Engineer: The surface this nanobody covers is a mostly helical face of a lysozyme inhibitor LprI N-terminal domain-containing protein from Betaproteobacteria.

The target is: MSAEFEYIAVDLDNDQKKLILKLASLWVRDEVTQADLNNNRKKWIRFRKYALSEVAGELAYYLNRSKNAYQSAYLDELIEHLEAYL

The starting nanobody is: QVQLQESGGGLVQAGGSLRLSCAASGRTEGIYSVGWFRQAPGKEREFVAAIRLAGGYTNYADSVKGRFTISRDNAKNTVYLQMNSLKPEDTAVYYCAAPASYSGGTVEDYWGQGTQVTVSS

Analyst: That face has a hydrophobic patch, target L26 and W27, beside acidic target E54 and E58. Numbering is sequential along each chain, and residues are the binder's unless marked as the target's. Every structure and outcome here is computed, not measured.

Engineer: What does G105->W do in CDR3?

Analyst: G105 only grazes target Y62. The mutant is far less likely to bind, by the model, and has no reliable pose. The loop may need glycine's small size or flexibility.

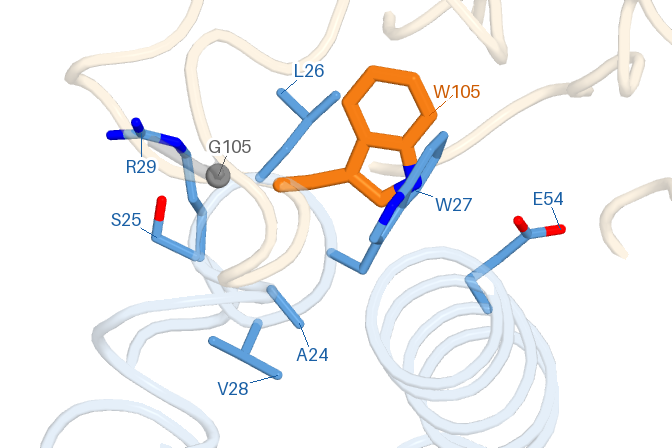
G105->W is overlaid on the earlier pose near target S25, L26 and W27, with the old residue gray, the new orange and the target blue. Throughout, dashed lines are the polar contacts of just the one model drawn; the text goes by what most predictions agree on, which may be fewer bonds.

Engineer: And S33->T + D109->E?

Analyst: S33 in CDR1 brushes target W27 and E54. D109 in CDR3 hydrogen-bonds to target S25 and the L26 backbone, rests against L26 and salt-bridges target R29. The pair is predicted to bind more tightly and becomes the incumbent. T33 makes only light contact, while E109 keeps aspartate's interactions and adds packing against target S25. Its extra reach may help, though either mutation could be responsible.

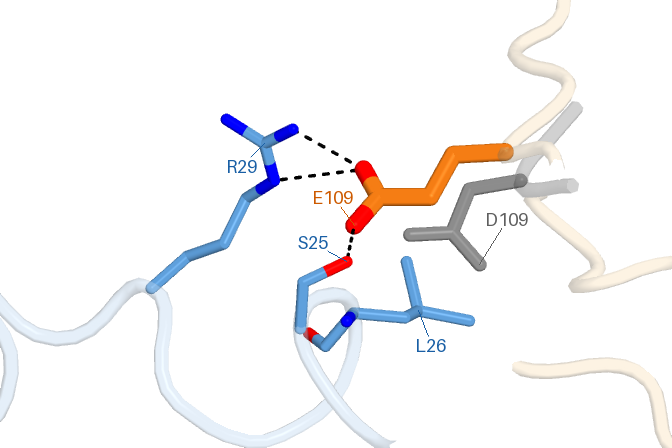
D109->E is shown with target S25, L26 and R29.

Engineer: What about Y32->W + G35->R?

Analyst: In CDR1, Y32 hydrogen-bonds to target E58 and Y62 and lies against target Y61, while G35 skims target W27. This is a far poorer predicted binder, with no dependable pose. Either larger side chain might crowd the interface.

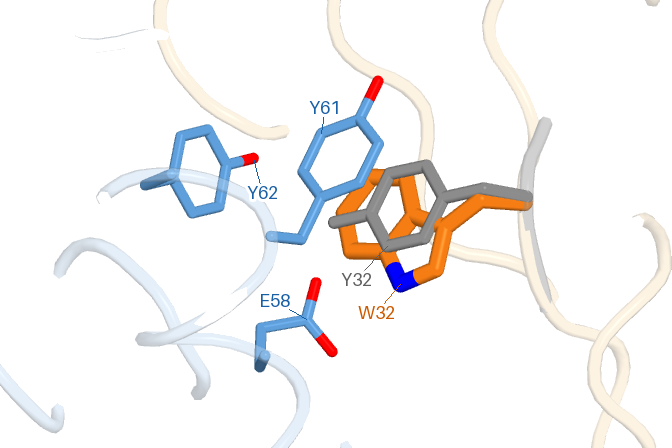
Y32->W is overlaid on the earlier pose near target E58, Y61 and Y62.

Engineer: How does E29->D fare?

Analyst: E29 in CDR1 has no consistent target contact. The mutation is predicted to be neutral, so the incumbent stays. D29 keeps the charge and likewise finds no partner.

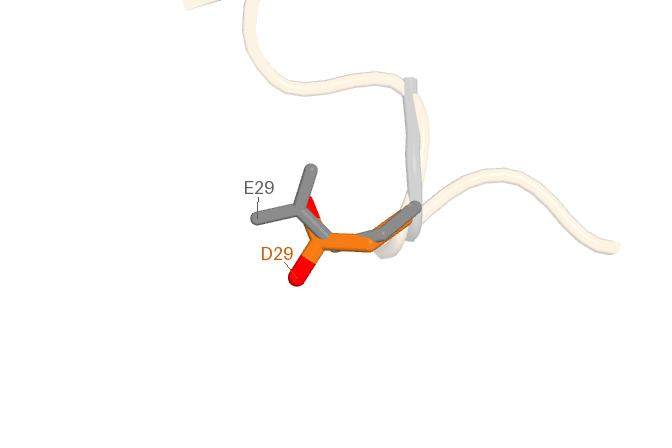
E29->D is shown with no target residue close enough to draw.

Engineer: And Y32->H?

Analyst: Y32 touches target E58, Y61 and Y62. The mutant is a better predicted binder and takes over as incumbent. H32 retains the contacts with target E58 and Y61 but drops the bond to Y62, and P99 gains contact with target W27. The smaller ring may fit more comfortably.

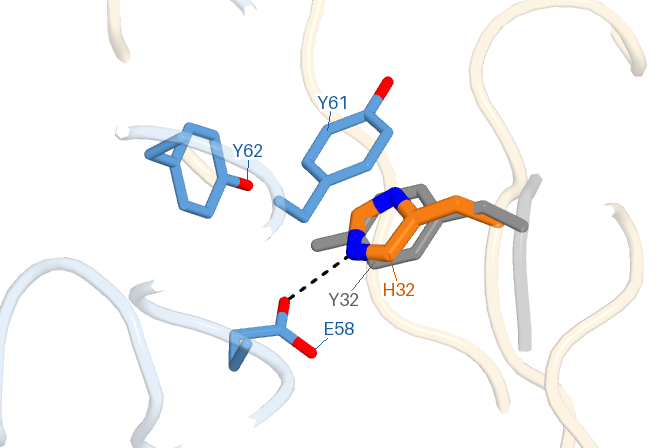
Y32->H is shown with target E58, Y61 and Y62.

Engineer: What comes of G55->S + S101->E?

Analyst: G55 in CDR2 has no stable contact, and S101 in CDR3 packs and hydrogen-bonds with target Y62. Together the mutations are predicted to be beneficial, and both are kept. S55 stays unengaged and E101 scarcely reaches target Y62, but R52 gains a salt bridge to target E58. The benefit may therefore be indirect.

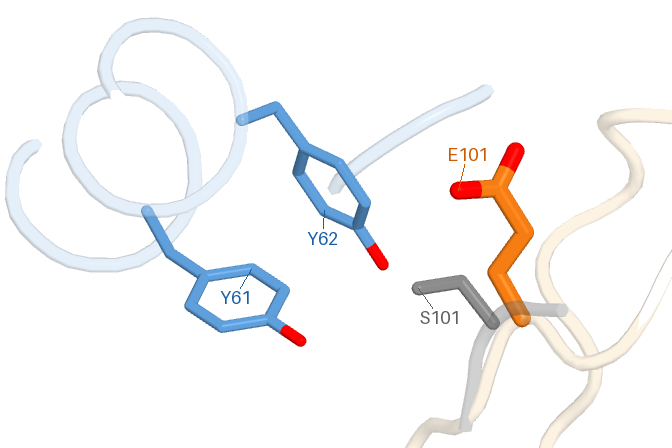
S101->E is shown with target Y61 and Y62.

Engineer: And Y57->P + V107->Y?

Analyst: Y57 in CDR2 grazes target S53, and V107 in CDR3 nestles against target L23 and Y62. The mutant is predicted to bind more weakly. P57 has no lasting contact, and Y107 leaves target Y62 to lie against target K22, L23 and S25. That shift or proline's backbone constraint could be the cost.

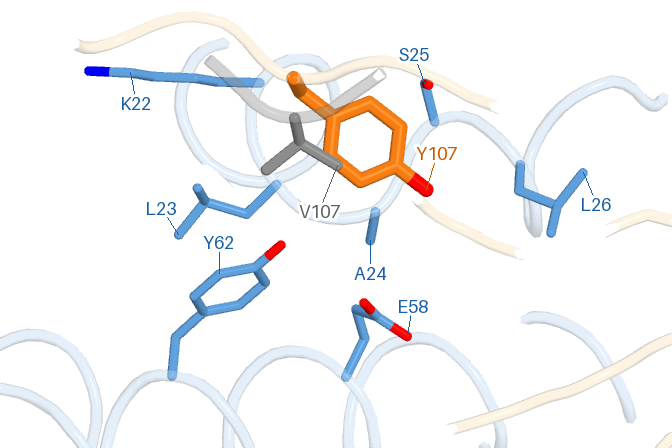
V107->Y is shown with target K22, L23, S25 and Y62.

Engineer: What about H32->Y + G105->R?

Analyst: H32 hydrogen-bonds to target E58 and leans on target Y61, while G105 now brushes target K22. The model makes this mutant much less likely to bind. Both replacements keep those contacts, which leaves the drop unexplained.

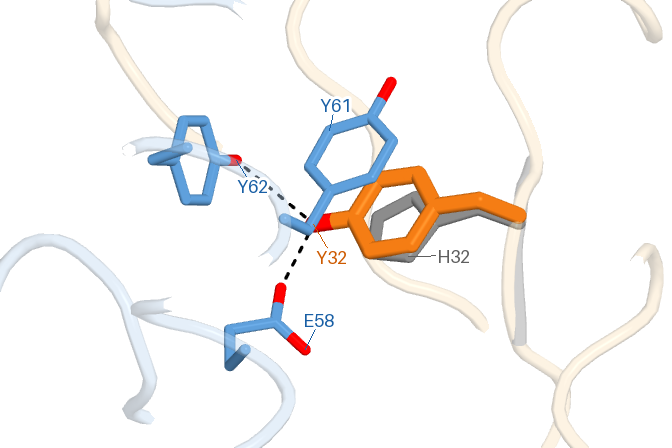
H32->Y is shown with target E58, Y61 and Y62.

Engineer: And H32->Y + E109->D?

Analyst: H32 engages target E58 and Y61, and E109 holds target S25, L26 and R29. Reverting both is predicted to be deleterious. Y32 keeps histidine's contacts, but D109 lacks the salt bridge to target R29, and R52 loses its bridge to target E58. Lost charge pairing may account for it.

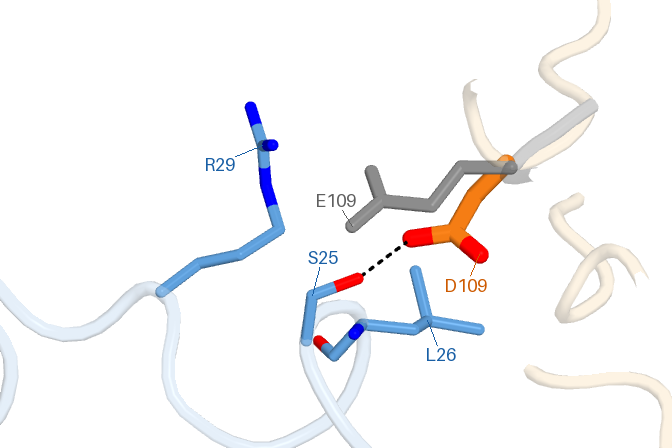
E109->D is shown with target S25, L26 and R29.

Engineer: How does G35->I do?

Analyst: G35 hardly meets target W27. The mutant is predicted to bind far more weakly. I35 does pack against target L26 and W27, but F37 loses target W27 and E109 loses its bond to the target L26 backbone. The added bulk seems to displace its neighbours.

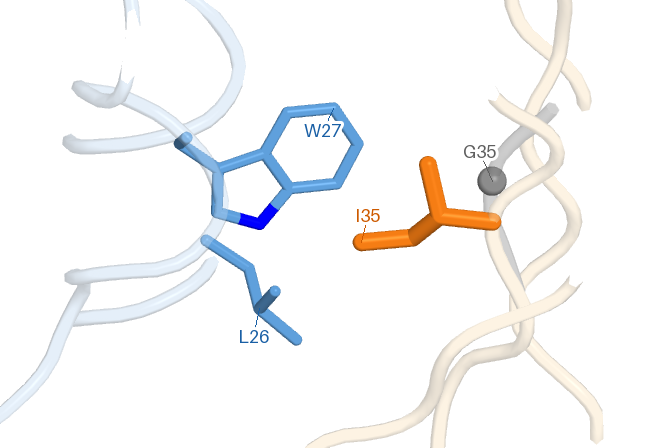
G35->I is shown with target L26 and W27.

Engineer: And V107->L?

Analyst: V107 sits against target L23 and Y62. Leucine gives a poorer predicted binder. It touches the same residues, and E101 even gains a salt bridge to target R65, so the contacts offer no explanation. Valine's compact shape may simply fit better.

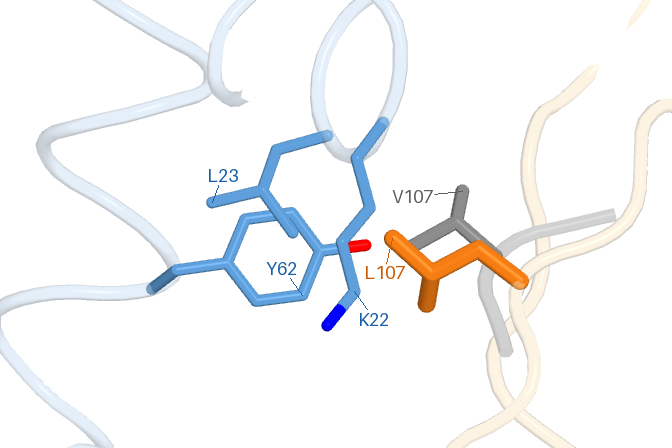
V107->L is shown with target K22, L23 and Y62.

Engineer: What about V107->N?

Analyst: This puts a polar amide where valine meets target L23 and Y62. It is less likely to bind, by the model. N107 abandons both for target K22 and hydrogen bonds with target L21 and S25, while R52 loses its bridge to target E58. The new bonds apparently cannot replace well-fitted nonpolar packing.

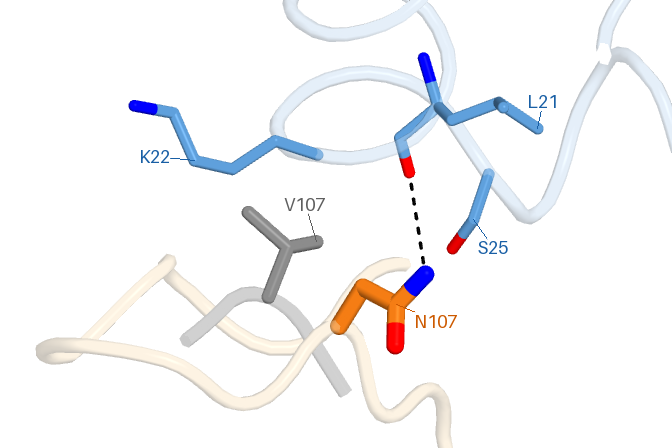
V107->N is shown near target L21, K22 and S25, with the old binder overlaid on the new pose.

Engineer: And R52->K + N59->W in CDR2?

Analyst: R52 salt-bridges target E54 and E58 and bonds to the E54 backbone, and N59 also hydrogen-bonds to target E54. The pair is predicted to be strongly deleterious, and no trustworthy pose emerges. Lysine may not reproduce arginine's several bonds, or tryptophan may be too large.

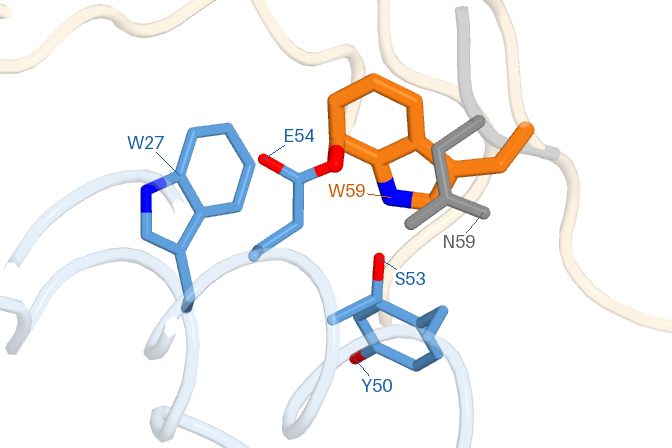
N59->W is shown with target W27, Y50, S53 and E54.

Engineer: What does A50->Y + P99->L do?

Analyst: A50 in CDR2 touches target W27, and P99 in CDR3 touches target L26. The result is a much poorer predicted binder whose pose is uncertain. Larger residues may not fit over the patch, and losing proline could loosen the loop.

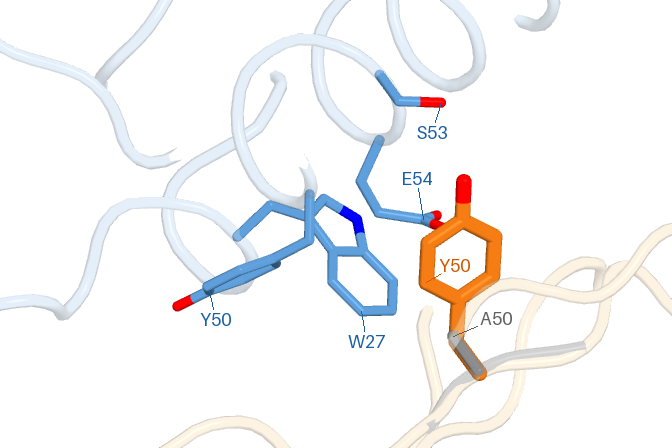
A50->Y is overlaid on the earlier pose near target W27, Y50, S53 and E54.

Engineer: And G35->L?

Analyst: G35 has only its faint contact with target W27. By the model, the mutant is far less likely to bind. L35 reaches target L26 and W27, but T33 and F37 both lose that tryptophan. As with isoleucine, there appears to be too little room.

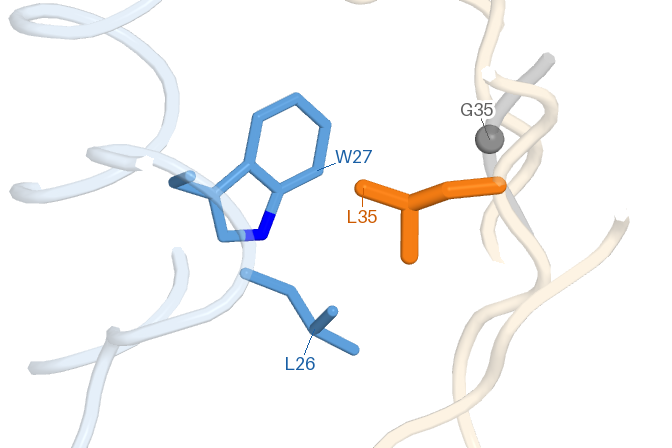
G35->L is shown with target L26 and W27.

Engineer: What about H32->Y alone?

Analyst: H32 contacts target E58 and Y61. The reversion is predicted to bind much more weakly. Y32 regains its bond to target Y62, but R52 loses its bridge to target E58 and N59 its packing against target E54. The larger ring may disturb that network, and could explain both earlier losses involving this reversion.

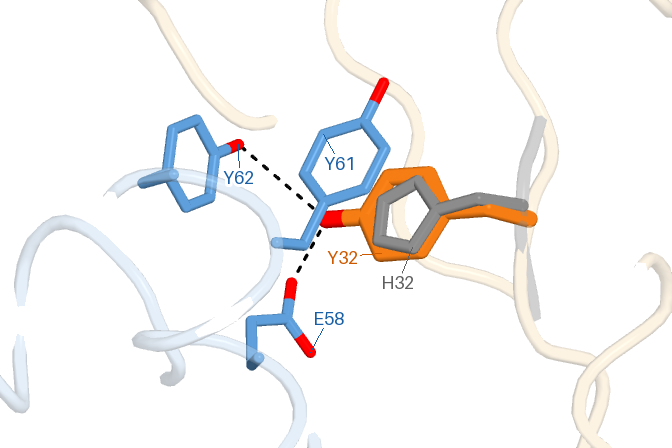
H32->Y is shown with target E58, Y61 and Y62.

Engineer: Which design comes out best?

Analyst: The incumbent, carrying Y32->H + S33->T + G55->S + S101->E + D109->E, is a far better predicted binder than the start, with a confidently modelled interface.

Its sequence is: QVQLQESGGGLVQAGGSLRLSCAASGRTEGIHTVGWFRQAPGKEREFVAAIRLASGYTNYADSVKGRFTISRDNAKNTVYLQMNSLKPEDTAVYYCAAPAEYSGGTVEEYWGQGTQVTVSS

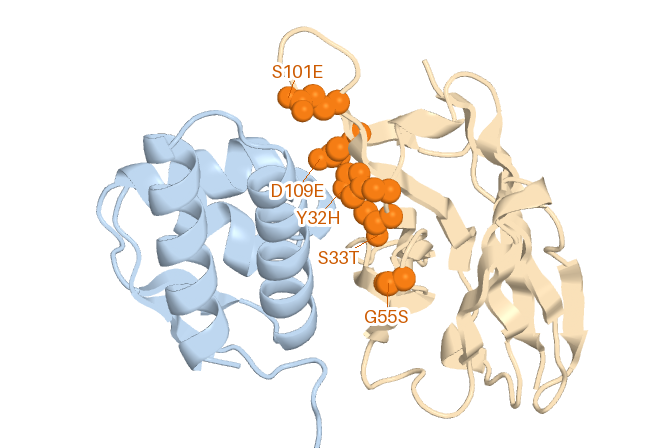
The final complex shows the target in pale blue and the binder in pale orange, with mutated side chains as orange spheres.

Engineer: So what does this target want from a binder?

Analyst: The predictions favor covering target L26 and W27 with aromatic framework residues F37, F47 and W111 alongside small G35, A50, A97 and P99. They favor R52 and N59 as hydrogen-bond donors at the acidic patch, histidine at 32 against target E58 and Y61, and compact, nonpolar V107 against target L23 and Y62. Acidic E109 suits target S25 and R29, though its benefit is never isolated. They disfavor bulk at 35 and 105, larger rings at 32, and longer or polar residues at 107, even when these add contacts of their own.